Client: How does a binder grip a site made largely of β-strand, with backbone groups needing hydrogen-bond partners and greasy side chains lying among charged ones? My target is a YbgC/FadM family acyl-CoA thioesterase from Alphaproteobacteria.

Target sequence: MVYHANYLRFMERGRTNHLRLMGAEQHALFAVAQAETPGFAFVVRSMQIDFLKPARMDDVLDVVTWPVAVKGASITLAQEVRRGGDVLVKAEVRVAFISEGRAQPIPKSLRQLMKADMI

Starting 93-residue minibinder: SRKARAVRRLEALLRGRTFKSIDAAKAFADENDLIWVQSNKDTLAIGLPGADFEYFANAPPADPNAPEYELEPVYFTDADGNPDVIFVLVNKQ

Here is the predicted structure of the unmutated complex.
Amino acid sequence: MVYHANYLRFMERGRTNHLRLMGAEQHALFAVAQAETPGFAFVVRSMQIDFLKPARMDDVLDVVTWPVAVKGASITLAQEVRRGGDVLVKAEVRVAFISEGRAQPIPKSLRQLMKADMI
Amino acid sequence: SRKARAVRRLEALLRGRTFKSIDAAKAFADENDLIWVQSNKDTLAIGLPGADFEYFANAPPADPNAPEYELEPVYFTDADGNPDVIFVLVNKQ
Repeated sequence: MVYHANYLRFMERGRTNHLRLMGAEQHALFAVAQAETPGFAFVVRSMQIDFLKPARMDDVLDVVTWPVAVKGASITLAQEVRRGGDVLVKAEVRVAFISEGRAQPIPKSLRQLMKADMI
Repeated sequence: SRKARAVRRLEALLRGRTFKSIDAAKAFADENDLIWVQSNKDTLAIGLPGADFEYFANAPPADPNAPEYELEPVYFTDADGNPDVIFVLVNKQ
């Protein structure tokens, strides 16, 4: 049985990996965003989590992350924890864009990056 | 410490507060730059920015149709060894 706190940790790592993958796939746009807002971070503001099915200790789990809304200073991400084709956990996570310790409007380059990853 | 002051300010802000709905509690958290986490639409916790919601899963679910809710603190020690707190929404008795 995987405890609920473990899913929160898995999803946090998934969000970090999602950002790294976007930077690798769209290097030029990501580099512009970093130059415009050095040291930016995304900080969680809220989470809505649905625990649909239990996982077992030996399950191989995947965390899938994608943006579903991009607003002025925040992004809503969807996340799923999956076992093969089965969705075990669904979440919507609202993150704020932080630069220089304060919430700030998301720069155009980063907004474009996030929108390109939306479907 | 700065963490201890933040915890005391959070306690002063949330102590004794009640809400007539889960959505009202979420709105209050948003208005005060606090973080909320909700599971399965019935368990809600509120904490400081960056709080560890590790103890969120130990909270009893709130009845989504209760006429009124109140906040109960859950105290814990964070990963750095500092005292911390989250507030869990429960049915008002």

Consultant: Every structure and binding effect here is a prediction, not a measurement. The starting design lays its first strand alongside the target's. Binder Trp36, Gln38 and Asn40 make backbone hydrogen bonds along target Arg45, Met47, Ile49 and Phe51. Binder Asp30 and Asp33 form salt bridges with target Arg94 and Arg45 respectively, and binder Ala57 rests against His4 on a target helix. This design is the incumbent until a mutant outranks it.

Client: What happens with leucine in place of Asp33, in a binder loop?

Consultant: The mutant ranks about the same, so the incumbent stays. The salt bridge to target Arg45 goes, and leucine only grazes that residue, while binder Leu34 gains a hydrogen bond to it involving the backbone. Either the bridge is worth little or the new bond makes up for it.

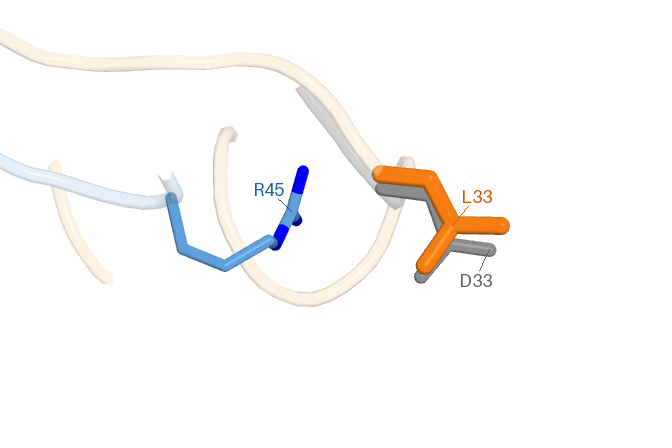
Leucine in place of Asp33 beside target Arg45, with the old side chain gray, the new one orange and the target blue. Each close-up shows one of several predicted models, with close polar atoms joined by dashes; a bond that most other predictions lack is treated as absent in the text.

Client: And serine in place of Val37, in the first strand?

Consultant: Predicted affinity falls sharply. Valine packs against target Met47, whereas the serine mutant cannot be placed with confidence. A small hydroxyl side chain is probably a poor substitute for a branched hydrocarbon that both favors strand geometry and covers methionine.

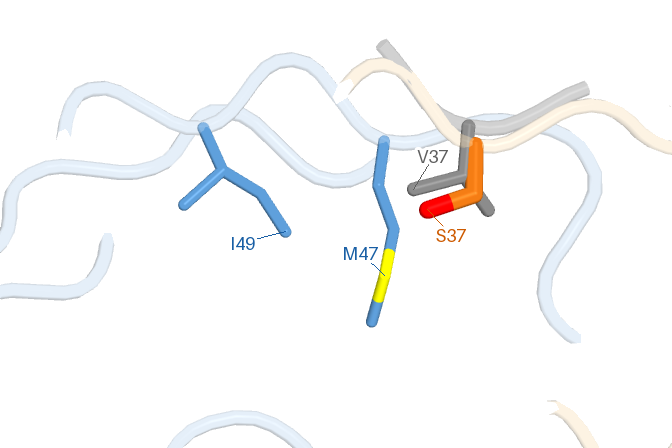
Serine in place of Val37 near target Met47 and Ile49, with the mutant laid onto the incumbent's pose.

Client: Suppose I combine tryptophan in place of Asp30, glutamate in place of Asp33, glutamine in place of Leu34 and glutamine in place of Phe53.

Consultant: That mutant is far less likely to bind, by the model, and has no reliable pose. Tryptophan cannot reproduce Asp30's salt bridge to target Arg94, though glutamate keeps the charge facing target Arg45. Leu34 and Phe53 only brush the target to begin with. The blame cannot be assigned to any one edit.

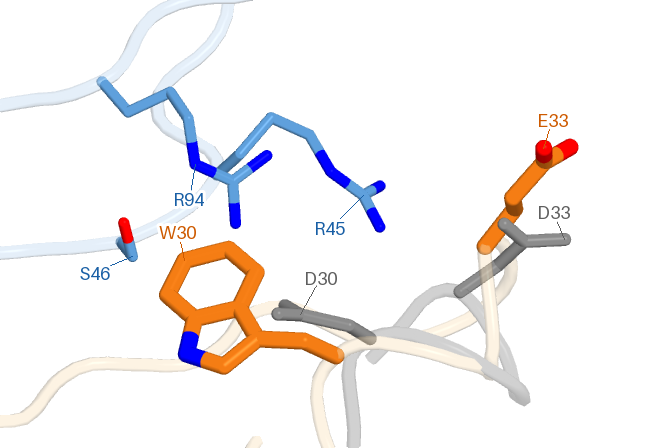
Tryptophan in place of Asp30 and glutamate in place of Asp33, overlaid on the incumbent's pose near target Arg45, Ser46 and Arg94.

Client: What about asparagine in place of each of Asp33, Leu34 and Ala57, with serine in place of Asn40?

Consultant: It ranks worse, and its position on the target is uncertain. In the incumbent, Asn40 hydrogen-bonds to the backbone of target Ile49 and Phe51, and Ala57 packs on target His4. Shortening the first or making the second larger and polar could hurt, but these edits are not separated.

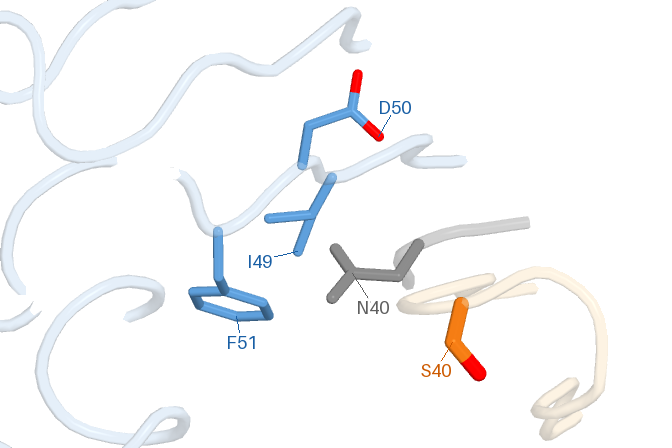
Serine in place of Asn40 beside target Ile49, Asp50 and Phe51.

Client: How about tyrosine in place of Trp36, glutamate in place of Gln38, aspartate in place of Lys41 and glycine in place of Phe53?

Consultant: Together they are predicted to weaken binding, and no dependable complex emerges. Trp36 and Gln38 are strand-pairing residues that also lie against target Ser46 and Gln48 respectively. The set shrinks a ring, adds negative charge and puts flexible glycine in a loop, and any of those might contribute.

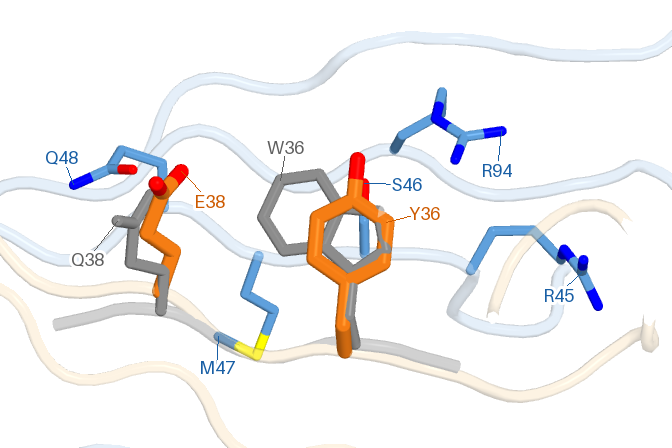
Tyrosine in place of Trp36 and glutamate in place of Gln38, along target Arg45 to Gln48 and near Arg94.

Client: What does serine in place of Asp30 do alone, in the binder's second helix?

Consultant: The mutant is predicted to bind more weakly, with its docking left in doubt. Short, neutral serine cannot form aspartate's salt bridge to target Arg94. I infer that this charge pair helps position the binder.

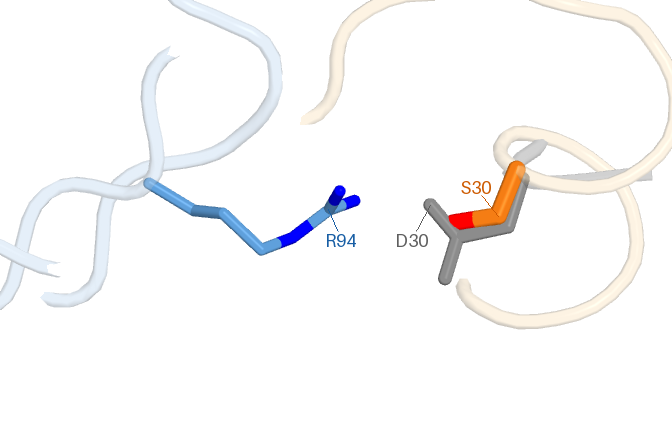
Serine in place of Asp30 near target Arg94.

Client: And valine in place of Trp36?

Consultant: It ranks far worse, with no trustworthy pose. Tryptophan bonds through its backbone to target Arg45 and Met47 and packs on Ser46. Valine has the same backbone groups and suits strands well, so the loss probably reflects the missing ring, whether in covering the target or supporting the binder's fold.

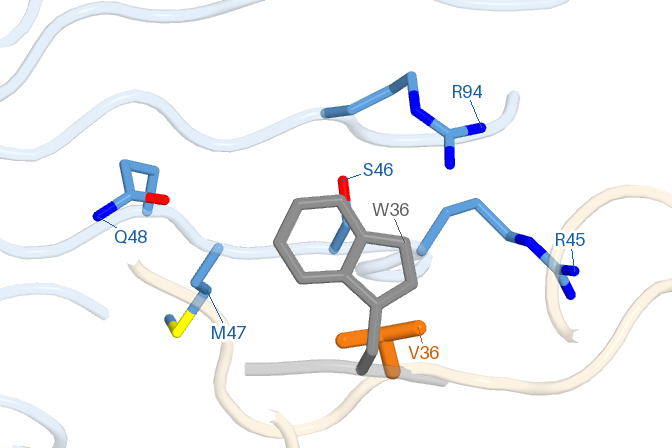
Valine in place of Trp36, laid onto the incumbent's pose beside target Arg45 to Gln48 and Arg94.

Client: What about tyrosine in place of Asn40, just past the first strand?

Consultant: By the model, binding becomes much less likely, and the arrangement is unresolved. Asparagine sits against target Asp50 and Phe51 and hydrogen-bonds to the backbone there. A bulky ring may neither fit that spot nor replace the compact amide.

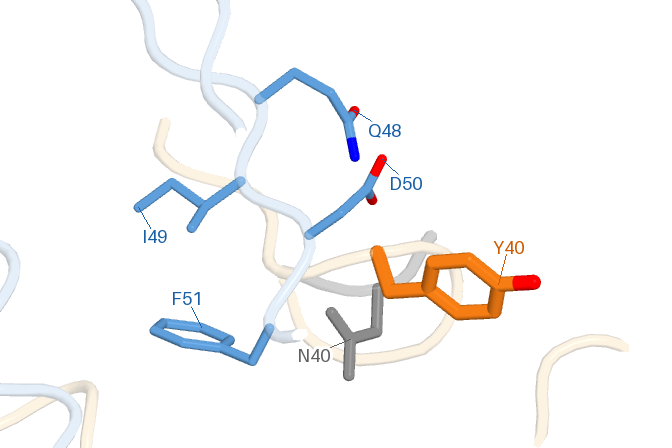
Tyrosine in place of Asn40 beside target Gln48 to Phe51.

Client: And aspartate in place of Trp36?

Consultant: This edit is predicted to weaken binding greatly. Despite target Arg45 and Arg94 nearby, an acid here yields no convincing complex. Like valine, it lacks the broad surface that tryptophan offers target Ser46, and it is also a poor strand former.

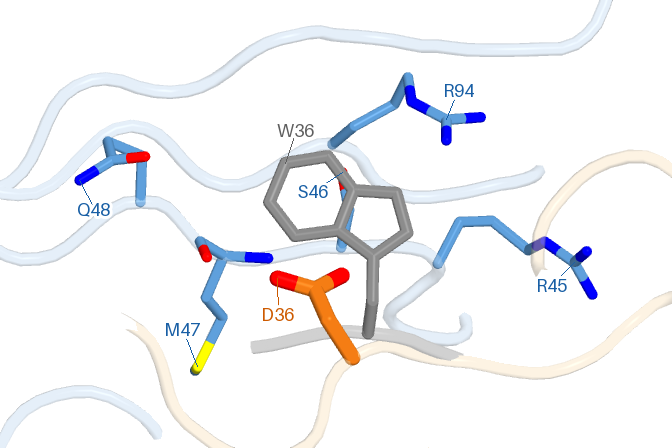
Aspartate in place of Trp36, superimposed on the incumbent's pose near target Arg45 to Gln48 and Arg94.

Client: Take glutamate in place of Asp30, tyrosine in place of Leu34, arginine in place of Trp36 and serine in place of Glu54.

Consultant: Predicted affinity falls steeply, and the binder finds no settled position. Losing Trp36 is a plausible cause given the single edits there, especially with a positive charge arriving near target arginines. This mutant cannot tell us whether glutamate would serve at position 30.

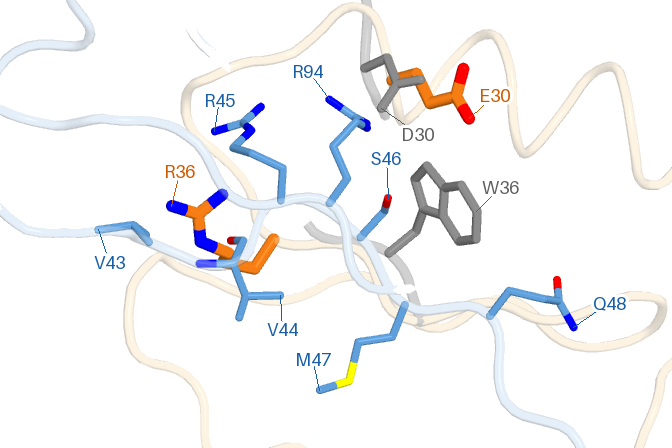
Arginine in place of Trp36 and glutamate in place of Asp30, laid onto the incumbent's pose near target Val43 to Gln48 and Arg94.

Client: What about phenylalanine in place of Leu34, in the loop before the first strand?

Consultant: Predicted affinity is essentially unchanged, and the starting design remains the incumbent. Both side chains merely skim target Arg45, so the ring finds little to cover. Binder Asn40 also stops packing on target Phe51, at no evident cost.

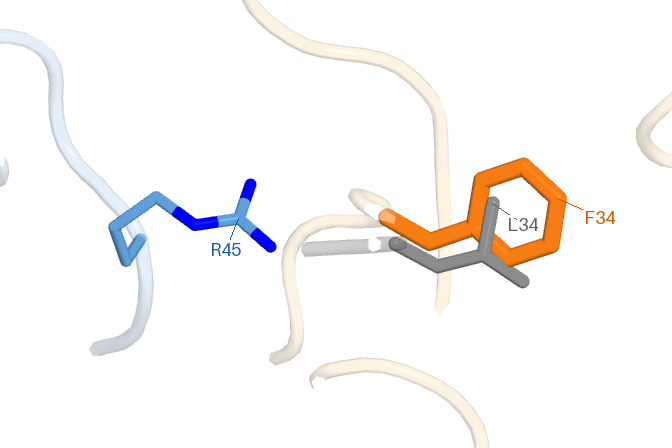
Phenylalanine in place of Leu34 near target Arg45.

Client: And threonine in place of Lys41, in the loop after that strand?

Consultant: This mutant ranks better and becomes the incumbent. Lysine hardly reaches target Gln48, while threonine packs on target His4, although binder Asn40 loses its packing on target Phe51. The benefit could come from the new contact or from shedding a long, charged side chain that does little at the interface.

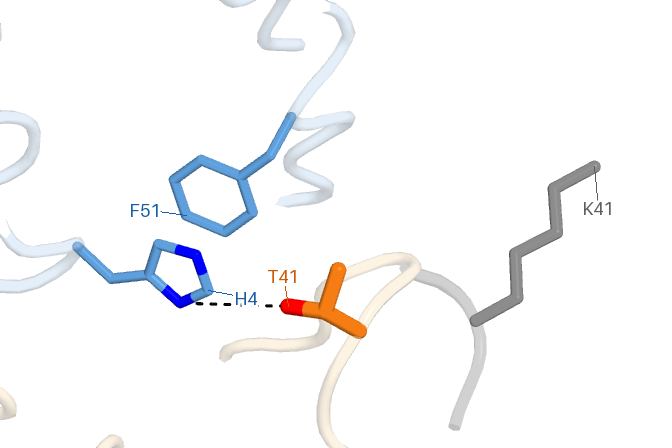
Threonine in place of Lys41 near target His4 and Phe51, with the old binder laid onto the new pose.

Client: Now arginine in place of Lys26, asparagine in place of Leu34, glycine in place of Val37 and isoleucine in place of Glu54?

Consultant: The mutant is predicted to bind much more weakly and cannot be docked reliably. Glycine removes the side chain covering target Met47. Isoleucine removes the charge of Glu54, which in this incumbent packs on target Ala5 and forms a salt bridge with target Arg9. Both are reasonable suspects, though neither is isolated.

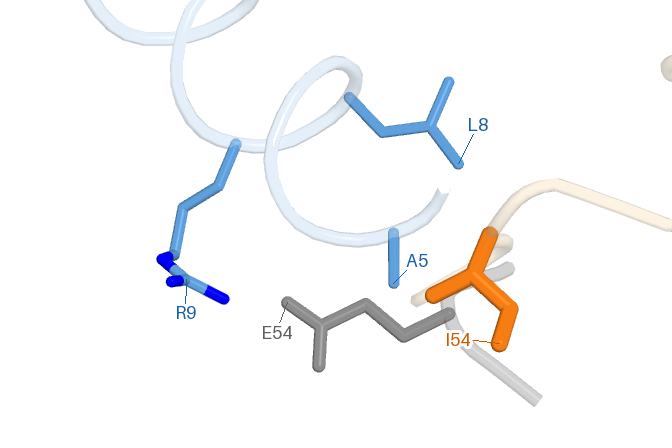
Isoleucine in place of Glu54 near target Ala5, Leu8 and Arg9, overlaid on the incumbent's pose.

Client: What about leucine in place of Thr41?

Consultant: The ranking hardly moves, and threonine stays. Leucine makes only glancing contact with target His4, so that packing seems dispensable. Replacing lysine with something uncharged may be what matters here.

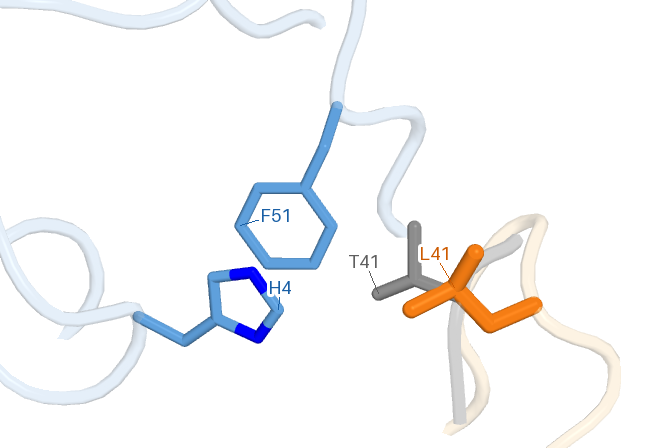
Leucine in place of Thr41 near target His4 and Phe51.

Client: Consider glutamine in place of Asp30, glutamate in place of Asp42, tryptophan in place of Phe53 and asparagine in place of Glu54.

Consultant: Predicted affinity falls. Tryptophan gains packing on target Leu8, but Gln30 loses the salt bridge to target Arg94, and Asn54 offers target Arg9 only a hydrogen bond. Glu42 has no persistent target contact. The lost charge pairs may outweigh the added packing, which would fit the result for serine at position 30.

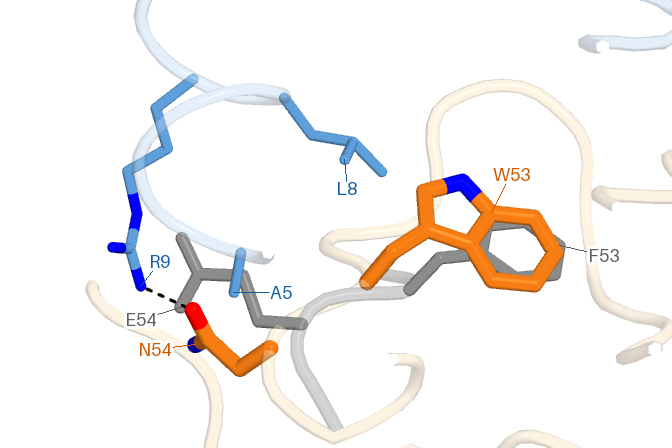
Asparagine in place of Glu54 and tryptophan in place of Phe53 beside target Ala5, Leu8 and Arg9.

Client: And aspartate in place of Ser39, in the first strand?

Consultant: That mutant is less likely to bind, by the model. The incumbent's serine packs on target Ile49 and Phe51, while aspartate keeps only Phe51. A carboxylate probably pays for giving up water beside these nonpolar side chains.

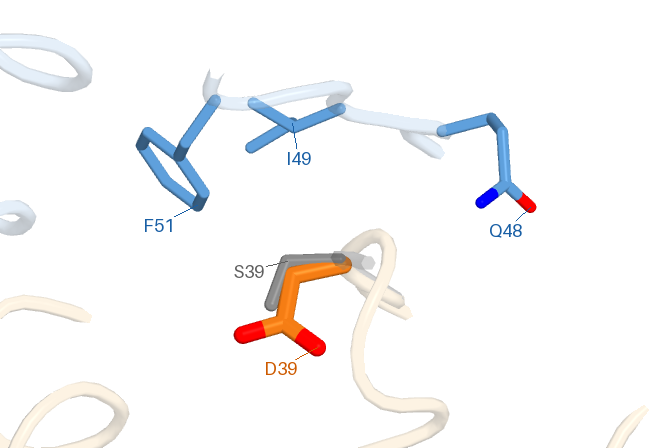
Aspartate in place of Ser39 near target Gln48, Ile49 and Phe51.

Client: What does tyrosine in place of Trp36 do by itself?

Consultant: It ranks worse. Tyrosine keeps the backbone bonds to target Arg45 and Met47 and the packing on Ser46, so the local contacts do not explain the drop. Farther away, binder Glu54 loses its salt bridge to target Arg9, perhaps because the smaller ring seats the binder differently.

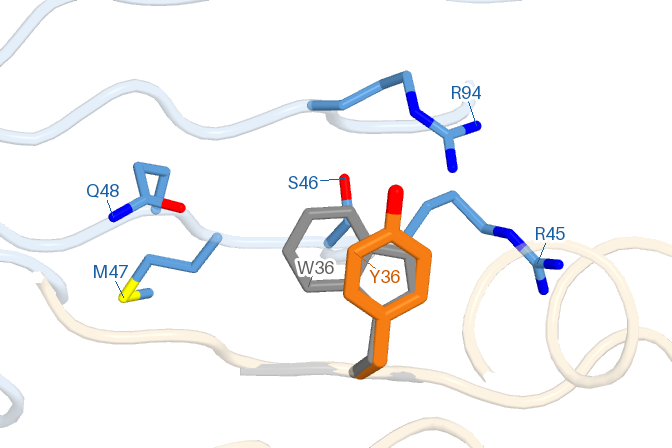
Tyrosine in place of Trp36 beside target Arg45 to Gln48 and Arg94.

Client: How about alanine in place of Ile35, in the same strand?

Consultant: The edit is predicted to strengthen binding, and this mutant takes over as the incumbent. Isoleucine packs on target Val44 and Arg45; alanine keeps only Arg45, against which binder Pro49 now also packs. Less bulk may let the surfaces settle together better.

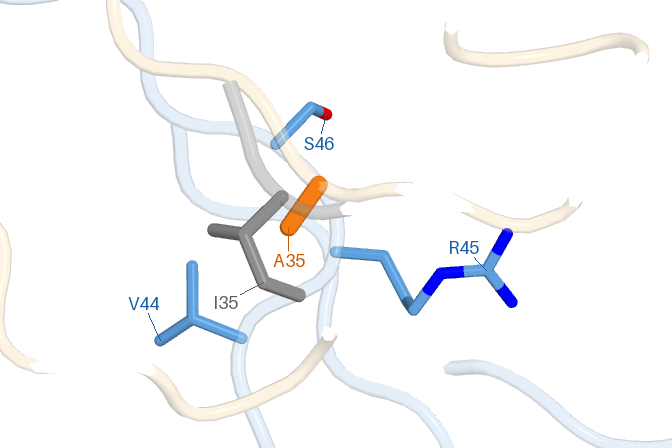
Alanine in place of Ile35 beside target Val44, Arg45 and Ser46.

Client: And isoleucine in place of Val37, threonine in place of Ser39, leucine in place of Pro49 and alanine in place of Tyr55?

Consultant: Predicted affinity rises, so these edits are kept. In the incumbent, Val37 packs on target Met47 and Ile49; isoleucine reaches target Leu8 as well. Threonine adds target Ile49 to serine's contact with Phe51. Binder Leu49 packs on target Arg45 as proline does, position 55 has no lasting target contact either way, and binder Glu54 gains packing on target Arg9. Slightly larger, β-branched side chains plausibly fill the nonpolar patch better, but the credit belongs to the set.

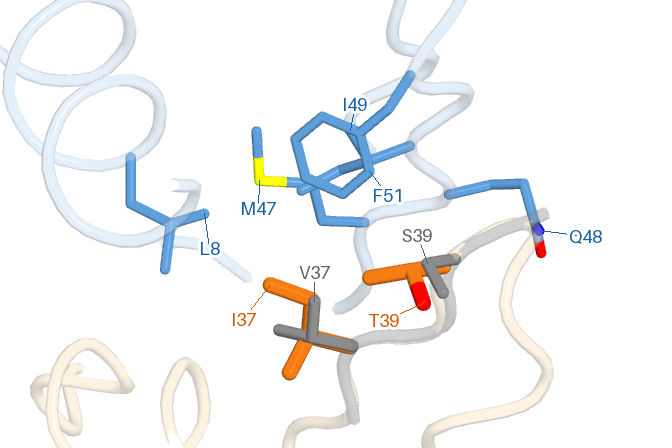
Isoleucine in place of Val37 and threonine in place of Ser39 against target Leu8, Met47, Gln48, Ile49 and Phe51.

Client: Which design is best overall?

Consultant: That last mutant, which carries Ala35, Ile37, Thr39, Thr41, Leu49 and Ala55. It ranks far better than the start, and its interface is predicted with confidence.

Final sequence: SRKARAVRRLEALLRGRTFKSIDAAKAFADENDLAWIQTNTDTLAIGLLGADFEAFANAPPADPNAPEYELEPVYFTDADGNPDVIFVLVNKQ

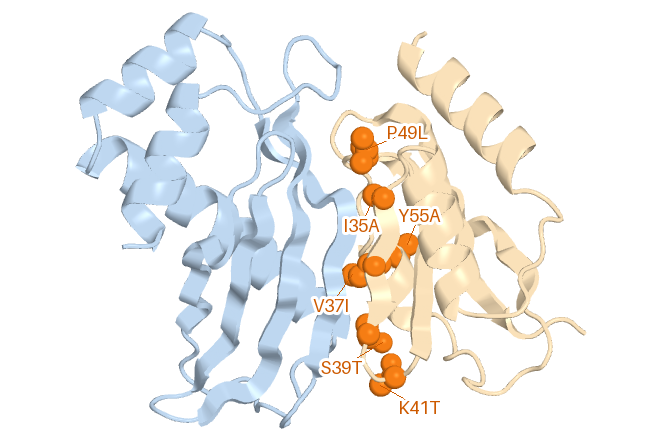
The whole final complex, with the target pale blue, the binder pale orange and side chains that differ from the start as orange spheres.

Client: So what does this target want from a binder?

Consultant: The predictions favor a strand paired with target Arg45 through Phe51, held by backbone bonds from binder positions 36, 38 and 40. Along it they favor small alanine at 35, tryptophan at 36, a branched hydrophobic residue at 37, uncharged serine or threonine at 39 and asparagine at 40. Positions 37 and 39 cover the target's nonpolar Leu8, Met47, Ile49 and Phe51.

Around that strand, they favor aspartate at binder position 30 for target Arg94 and threonine or leucine at 41. Glutamate at 54 pairs with target Arg9, though no single edit tests it. Positions 33 and 34 each tolerate a nonpolar substitution.

The edits to avoid, by these predictions, are replacing Trp36, even with tyrosine, taking the charge from position 30, and putting a small polar residue at 37, an acid at 39 or a bulky ring at 40.